The target is a transposase IS200-like domain-containing protein from Actinomycetota.

Target sequence: MARRPRDTTAGLFHVYTHCVWVTRELYRKDEDRLDFLRGLARVTNRSGWTCLAYCLMTSHYHLIVDVQDGALPTAMHSLNLPYVRNFNRRYGLRGHLQFAPYGARRIVDDGDLTYRFKYVAKNPVEAGVCERPEDWPWSSYAGTVGLAPLATFVDPARILRCFDWPDKDPAAALRRYVEDP

Starting antibody Fv, numbered sequentially along each chain: VH: QVQLVQSGGEVKKPGASVKVSCKASGYISTKDYISWVRQAPGQGLEWMGWISGNKYFKNYEQKFQGRVTMTTDTSTGTAYMELRSLTSDDTAVYYCAREDYNPDVLFPTGGLAVWGQGTTVTVSS VL: DIQLTQSPDSLAVSLGERATINCKSSQSFLSSIINAMTRAWYQQKPGQPPKLLIYWLDKRESGVPDRFSGSGSGTDFTLTISSLQAEDVAVYYCQQVLLRGLTFGGGTKVDIK

This is the structural model for those sequences.
């Protein structure tokens, strides 16, 4: 039996992957994460892809993306392959860094979107690398809630729309939602 | 080449409100932030807050919370700042300012490259 | 909230000499790259709006002479005018973008001695 194909239809997805080799390092230093973010920006600008959120951990990453029909597999290839090649070249590795096959889970409604955003934003806290979600510089969370610069290619408007209530600050409401246990 | 043109100076009585406009010569994109900065006579710069073109990103300096409302009208390319319950301490020149947004860079500059000419608001009894 | 302490309040420097203005933030990001991306300097002459000189800690805005330079690390950052010119007489402000928006320093008036 052939492997079941990934969902490639248009929509919102929570995308994630891990490195699969013994060092468990997808990123060794700040320049590696910046290189990955440049690749993500390039893919976002050149495909039917909107990046709503990202979080770059040490051994894995999470994305929330809105994609056009059939764009997800091509975009993921264009994102991951150049990064792996550059990483292996930079550190004198002979193809040791590899990604696991990426996971993609369709986001089915606004409640699922806000839940997934919270999950992605809190990942550094749950992993113990910082005390507050806004303290992790390799997450789009702080920028989304107005506490730090936001990468130019990130468009969190769809997430913030879920908190657009009369006489309320959507960024403050989103922050409170993420902070709620 | 974006220019910001502000509404004319105003004289107000204590307790009144003022609404200053800031018209961009170009389009205000959804990712643009407009900051409002004031400067009292002989004093330094005081950031009041910012609003994004999509209106979902607002942040006001704490001392202005509850007294200030910032809005945008994308159909006219105009940003507004309304300050309520004026006192003589609110006498200042009010500026709008924005970054020179460049989508080809990874992060915004964080610097306000484009400034309006300023709007003088005088609050006197 | 973030506090920026700018020093000195005023500075008199002979033409052609070096002027140095310091700024200290009450907070910094953990990443030095993020700290750099949040720091800027402005020049303001009487009756004019401020003019951006330096962004991202050490990048000159278009049209700014190369005698202006920025540097810094941690909570501290500096504007240097390597050879003061008559047209550099102005008030200078530091800025940081950090939690909840922007903060300006109190300003430094630079005059010719």
């Amino acid at each position: 039996m052939a492997r079941r194909p990934r969902d490639t239809t248009a929509g919102l997805f929570h995308v994630y992957t891990h490195c699969v080799w013994v060092t468990r390092e997808l990123y060794r230093k700040d320049e590696d994460r910046l290189d990955f973010l440049r690749g993500l920006a390039r893919v976002t600008n050149r495909s039917g892809w909107t990046c709503l959120a990202y979080c770059l951990m040490t051994s894995h990453y999470h994305l929330i993306v809105d994609v056009q029909d059939g764009a997800l597999p091509t975009a993921m290839h264009s994102l991951n392959l150049p990064y792996v090649r550059n990483f292996n070249r930079r550190y004198g590795l002979r193809g040791h860094l590899q990604f696991a096959p990426y996971g993609a889970r369709r986001i089915v409604d606004d409640g699922d979107l806000t839940y997934r955003f919270k999950y992605v934003a809190k990942n550094p806290v749950e992993a113990g690398v910082c005390e507050r979600p806004e303290d992790w510089p390799w997450s789009s969370y702080a920028g989304t809630v107005g506490l730090a610069p936001l990468a130019t290619f990130v468009d969190p408007a769809r997430i913030l729309r879920c908190f657009d209530w009369p006489d309320k600050d959507p960024a403050a409401a989103l922050r409170r939602y993420v902070e709620d246990p | 080449q974006v220019q910001l043109v502000q509404s004319g100076g105003e004289v107000k009585k204590p307790g009144a409100s003022v609404k200053v406009s800031c018209k961009a010569s170009g389009y205000i994109s959804t990712k643009d932030y407009i900051s409002w900065v004031r400067q009292a006579p002989g004093q330094g710069l005081e950031w009041m807050g910012w609003i994004s073109g999509n209106k979902y990103f607002k942040n006001y300096e704490q001392k202005f919370q509850g007294r200030v409302t910032m809005t945008t009208d994308t159909s006219t390319g105009t940003a507004y700042m309304e300050l309520r319950s004026l006192t003589s301490d609110d006498t200042a020149v009010y500026y709008c300012a924005r970054e020179d947004y460049n989508p080809d860079v990874l992060f915004p500059t964080g610097g306000l490259a484009v400034w309006g000419q300023g709007t003088t608001v005088t609050v006197s009894s | 909230d973030i506090q920026l302490t700018q020093s000195p309040d005023s500075l008199a420097v002979s033409l052609g000499e070096r002027a140095t203005i310091n700024c200290k933030s009450s907070q910094s990001f953990l990443s030095s790259i993020i700290n750099a991306m949040t720091r800027a300097w402005y020049q303001q002459k009487p009756g004019q709006p401020p003019k951006l000189l330096i962004y991202w800690l050490d990048k000159r805005e278009s049209g700014v002479p190369d005698r202006f330079s920025g540097s810094g690390s941690g909570t501290d950052f500096t504007l240097t005018i390597s050879s003061l010119q008559a047209e550099d007489v102005a008030v200078y402000y530091c800025q940081q973008v950090l939690l909840r928006g922007l903060t300006f320093g109190g300003g430094t008036k630079v005059d010719i001695k």

The structures and binding effects described here may be plausible, but all are predictions rather than measurements.

Trial 1. VH Phe107 rests against target Leu37, Leu150 and Ala151, while VL Leu30 grazes target Asp135. Is VH F107Y/VL L30I predicted to improve binding, or to be a liability?

Result: Neither, so the starting design remains the parent sequence, the best so far. VH Tyr107 gains a hydrogen bond to target Tyr54 but loses Leu37, possibly an even trade. VL Ile30 stays peripheral.

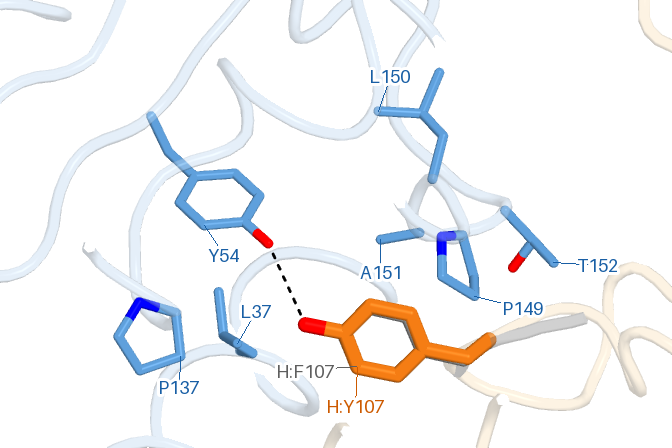
VH F107Y near target Leu37, Tyr54 and Leu150, with the old side chain gray, the new one orange and target residues blue. Here and below, any dashes link polar atoms that lie close in one sampled model; the text counts only contacts that most of the models share.

Trial 2. VH Asn54 skims target Ala157. VH Leu106 nestles against target Leu37, Arg38 and Phe153, and its backbone hydrogen-bonds to Thr152. Would VH N54F/L106S likely compromise the binder's hold?

Result: Yes, the predicted hold weakens, and the swaps are dropped. VH Phe54 reaches target Leu160, but VH Ser106 loses Leu37 and Arg38. A small polar side chain probably underfills this site.

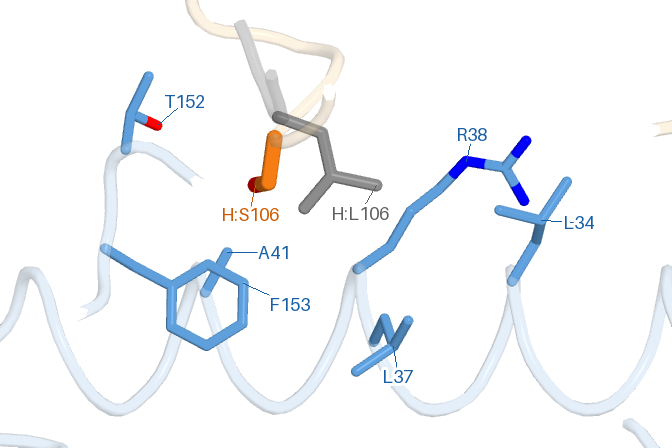
VH L106S beside target Leu37, Arg38 and Phe153.

Trial 3. VH Phe57 lies against target Thr144, Pro156 and Leu160, and VH Leu106 against target Leu37, Arg38 and Phe153. Is VH F57Y/L106I something I'd regret ordering, binding-wise?

Result: Not really; predicted binding is about unchanged, and the parent sequence stands. VH Tyr57 adds target Leu150, and VH Ile106 adds target Leu34 while losing some hydrogen bonding to Thr152. Both preserve nonpolar bulk, which may explain the tolerance.

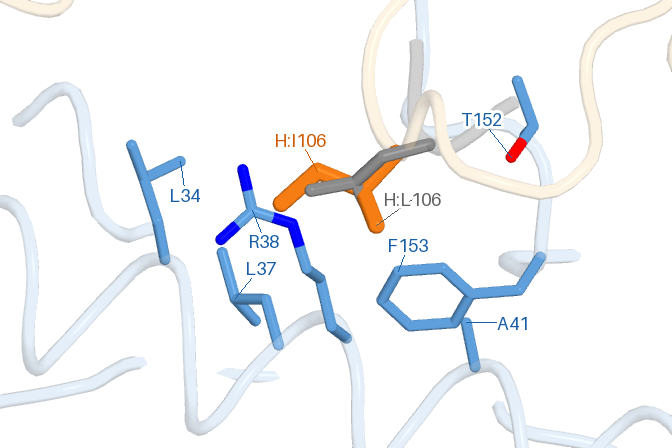
VH L106I among target Leu34, Leu37, Arg38 and Phe153.

Trial 4. VH Tyr56 covers target Ala157, Leu160, Arg161 and Asp164, while VH Leu106 fills the site by target Leu37. What's the predicted effect of VH Y56W/L106S on binding?

Result: Negative, so neither swap stays. VH Trp56 keeps those neighbors and adds target Pro170, while VH Ser106 again loses target Leu37 and Arg38. Serine is the common suspect here and in trial 2, though it is never tested alone.

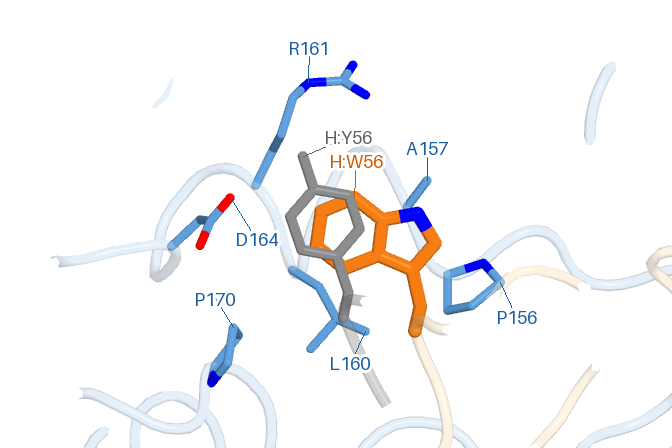
VH Y56W near target Leu160, Arg161, Asp164 and Pro170.

Trial 5. VH Lys31 hydrogen-bonds to the backbone of target Thr152 and touches Asp155. VL Ser31 meets target Pro137, and VL Arg100 brushes target Gly146 and Leu147. Does VH K31F/VL S31D/R100D improve predicted binding?

Result: No, it makes it far worse, and the set is discarded. The variant cannot be placed reliably on the target. Phenylalanine lacks lysine's hydrogen-bonding group, and the added negative charge may suit this acidic surface poorly, but no swap can be singled out.

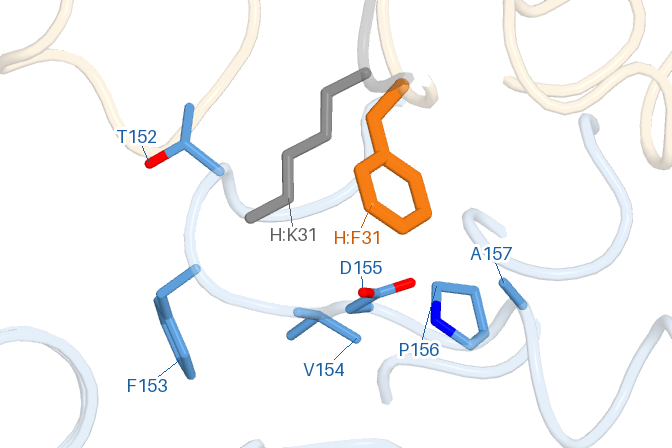
VH K31F near target Thr152 and Asp155, with the variant laid onto the earlier design's pose.

Trial 6. VH Tyr101 touches target Thr152, and VL Arg100 lies just within reach of target Gly146 and Leu147. Does VH Y101T/VL R100D weaken predicted binding?

Result: No, it looks unaffected, and the parent sequence is retained. VH Thr101 has no lasting contact, and VL Asp100 only grazes target Leu147. Both positions seem marginal, so R100D alone is unlikely to explain trial 5.

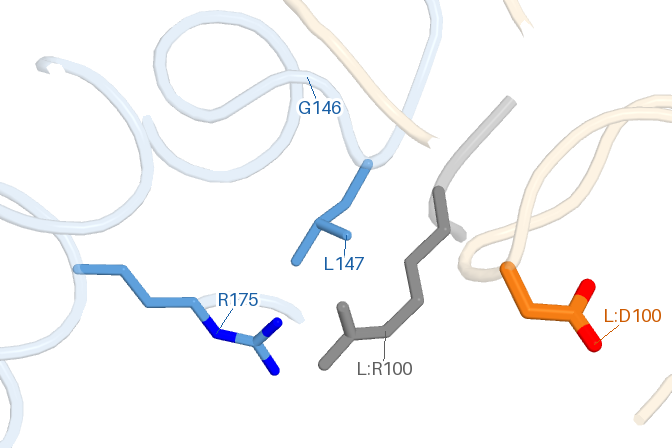
VL R100D near target Gly146, Leu147 and Arg175.

Trial 7. VH Phe57 leans on target Thr144, Pro156 and Leu160, and VH Leu106 on target Leu37, Arg38 and Phe153. Is VH F57K/L106D expected to improve binding, or to be a liability?

Result: A large predicted liability, and it is dropped. No trustworthy binding arrangement emerges. Charged groups are costly to strip of water, which probably makes them poor partners for these largely nonpolar patches.

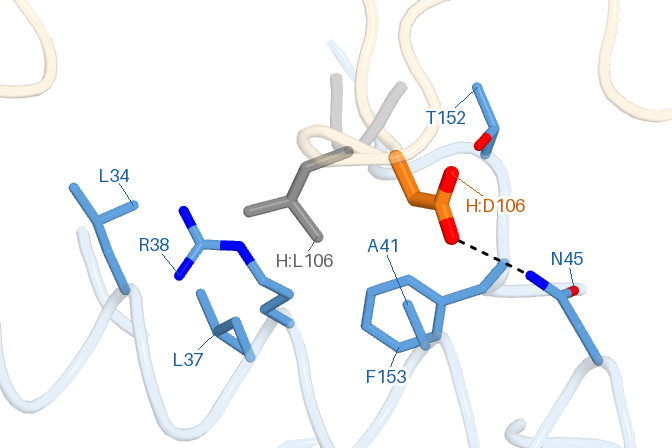
VH L106D near target Leu37, Arg38 and Phe153.

Trial 8. VH Phe57 contacts target Thr144, Pro156 and Leu160, while VL Leu99 touches target Leu147. Would VH F57I/VL L99R likely compromise the binder's hold?

Result: Unlikely; the predicted hold tightens, and this becomes the parent sequence. VH Ile57 keeps target Thr144 and Leu160. VL Arg99 forms a salt bridge with target Asp135, though it also approaches the like-charged Arg132. The bridge may help, but its share is not isolated.

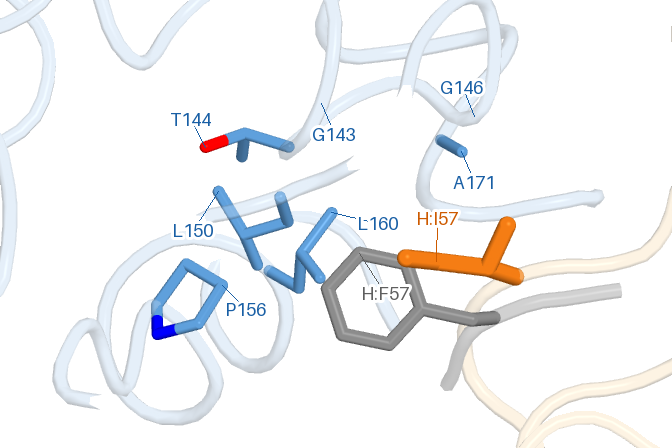
VH F57I near target Thr144, Pro156 and Leu160.

Trial 9. Neither VH Ile28 nor VL Ala36 touches the target consistently. Would I regret ordering VH I28T/VL A36M, binding-wise?

Result: Not really; computed binding hardly moves, and the parent sequence stays. The replacements make no lasting contact either, which probably explains it.

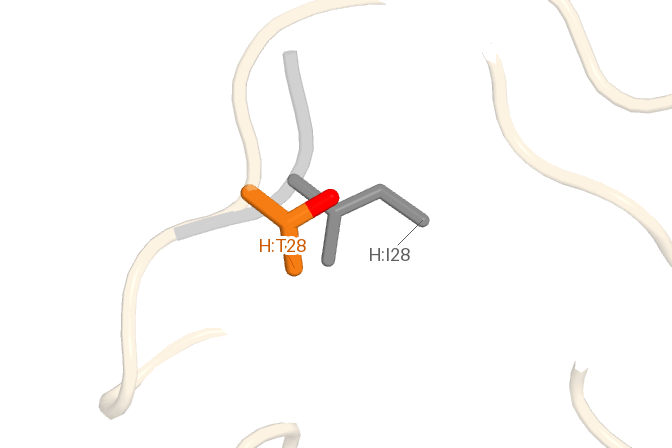
VH I28T, with no target residue close enough to draw.

Trial 10. VL Ser31 now hydrogen-bonds to target Asp30, and VL Arg99 pairs with target Asp135 near Arg132. How is VL S31E/R99S predicted to affect binding?

Result: Neutral, and the swaps are not kept. VL Glu31 sits against the like-charged target Asp30, and VL Ser99 trades the salt bridge for contact with target Glu134. Relief from Arg132 and a new backbone hydrogen bond between VL Arg100 and target Leu147 may compensate. The bridge appears dispensable here.

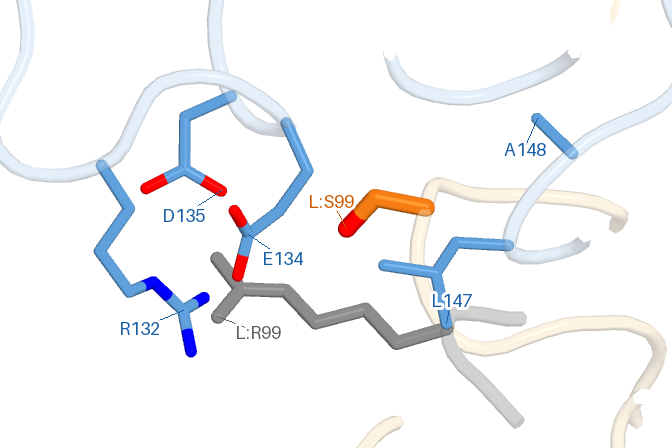
VL R99S near target Arg132, Glu134 and Asp135.

Trial 11. VH Lys31 hydrogen-bonds to the backbone of target Thr152, and VH Tyr56 now spans target Leu160, Asp164 and Pro170. Does VH K31S/Y56T improve predicted binding?

Result: No, it makes it worse, so the parent sequence holds. VH Ser31 touches target Thr152 without the hydrogen bond, and VH Thr56 meets target Pro156 and Ala157 instead. VH Ile57 also loses target Leu160. The shorter side chains probably lack the necessary reach.

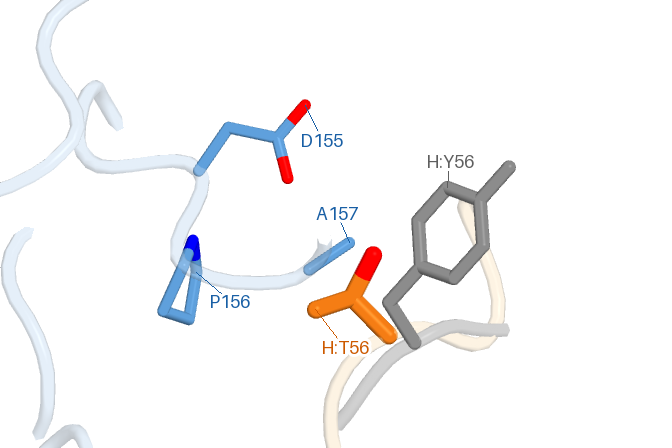
VH Y56T near target Pro156 and Ala157, with the old binder laid onto the new pose.

Trial 12. VH Ile57 touches target Thr144 and Leu160, while VH Leu106 sits against target Leu37, Arg38 and Phe153. Does VH I57V/L106V weaken predicted binding?

Result: Yes, it does, and both swaps are dropped. VH Val106 keeps leucine's partners and backbone hydrogen bonds, but VH Val57 only skims its target neighbors. Looser packing at VH 57 is the more visible explanation, although either shortening could contribute.

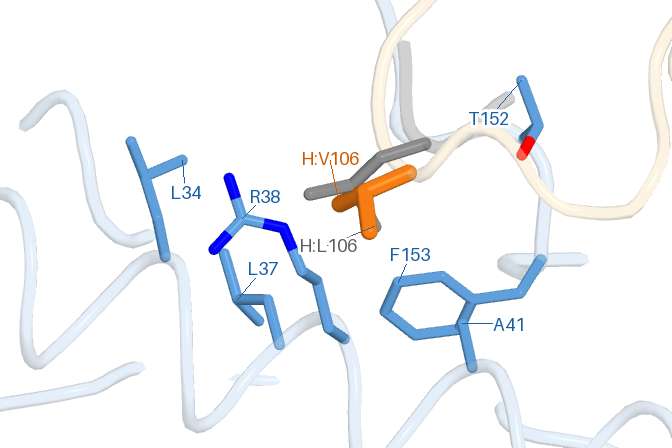
VH L106V beside target Leu37, Arg38 and Phe153.

Trial 13. VH Glu99 and VL Phe29 make no lasting contact with the target. Is VH E99D/VL F29R predicted to improve binding, or to be a liability?

Result: It improves predicted binding and becomes the parent sequence. Neither new residue touches the target consistently, so the contacts do not explain the gain.

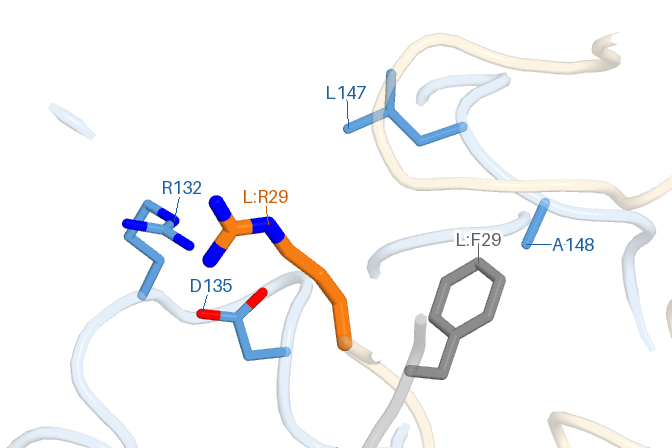
VL F29R with target Arg132, Asp135 and Leu147.

Trial 14. The backbone of VH Val105 hydrogen-bonds to target Thr152. VL Ile33 touches target Asp30 and Leu34, and VL Val97 meets target Pro149. Would VH V105A/VL I33L/V97L likely compromise the binder's hold?

Result: Unlikely; the modelled hold tightens, and all three swaps are kept. VH Ala105 preserves the backbone bond. VL Leu33 moves to target Pro137 and Trp138, VL Leu97 meets target Leu147 and Ala148, and VL Arg99 adds a salt bridge with target Glu134. Better nonpolar fit and charge pairing may both contribute.

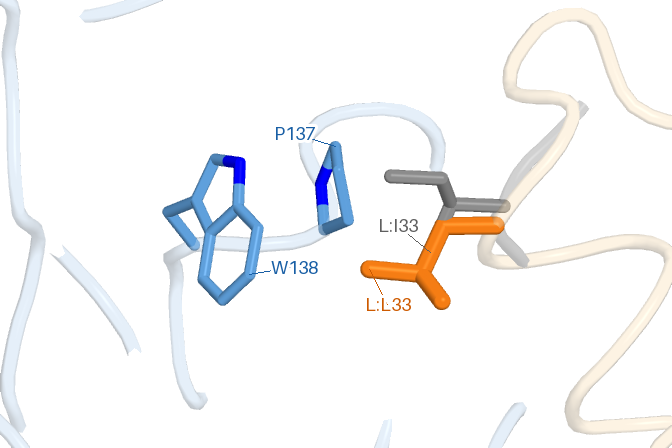
VL I33L near target Pro137 and Trp138, with the old binder laid onto the new pose.

The best design overall carries VH F57I/E99D/V105A and VL F29R/I33L/V97L/L99R. It is predicted to bind far better than the start, with a confidently modelled interface.

Final sequence: VH: QVQLVQSGGEVKKPGASVKVSCKASGYISTKDYISWVRQAPGQGLEWMGWISGNKYIKNYEQKFQGRVTMTTDTSTGTAYMELRSLTSDDTAVYYCARDDYNPDALFPTGGLAVWGQGTTVTVSS VL: DIQLTQSPDSLAVSLGERATINCKSSQSRLSSLINAMTRAWYQQKPGQPPKLLIYWLDKRESGVPDRFSGSGSGTDFTLTISSLQAEDVAVYYCQQLLRRGLTFGGGTKVDIK

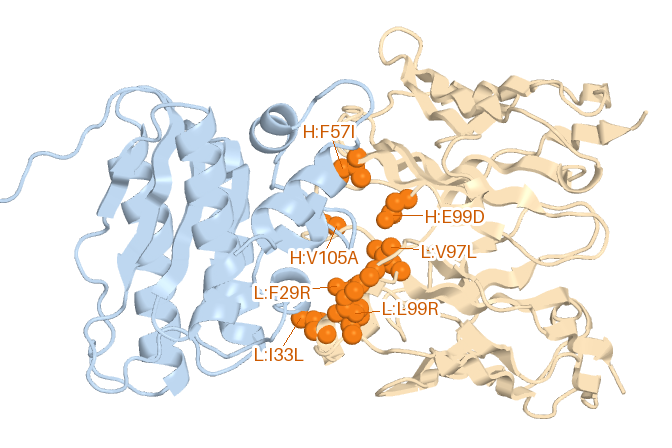
The final complex, with the target pale blue, the binder pale orange and side chains that differ from the start as orange spheres.

For this target, the predictions favor a nonpolar VH loop held by backbone hydrogen bonds from VH 105 and 106 to target Thr152. VH 106 suits leucine or isoleucine against target Leu37, Arg38 and Phe153, and VH 107 suits an aromatic ring by target Leu150 and Ala151. Around target Leu160, they favor tyrosine at VH 56 and isoleucine or an aromatic residue at VH 57. VH Lys31 supplies the reach to bond with the backbone of target Thr152.

On VL, the favored design places leucines at 33 and 97 against target Pro137 and Trp138, and Leu147 and Ala148, respectively. Arginines at VL 29 and 99 both form salt bridges with target Asp135 in the final model, though neither has a separately demonstrated benefit. Since every swap is tested in company, the cautions apply to combinations: the predictions disfavor those that put charge or small side chains at VH 57 and 106, or give up VH Lys31, whether or not VH 56 is also shortened.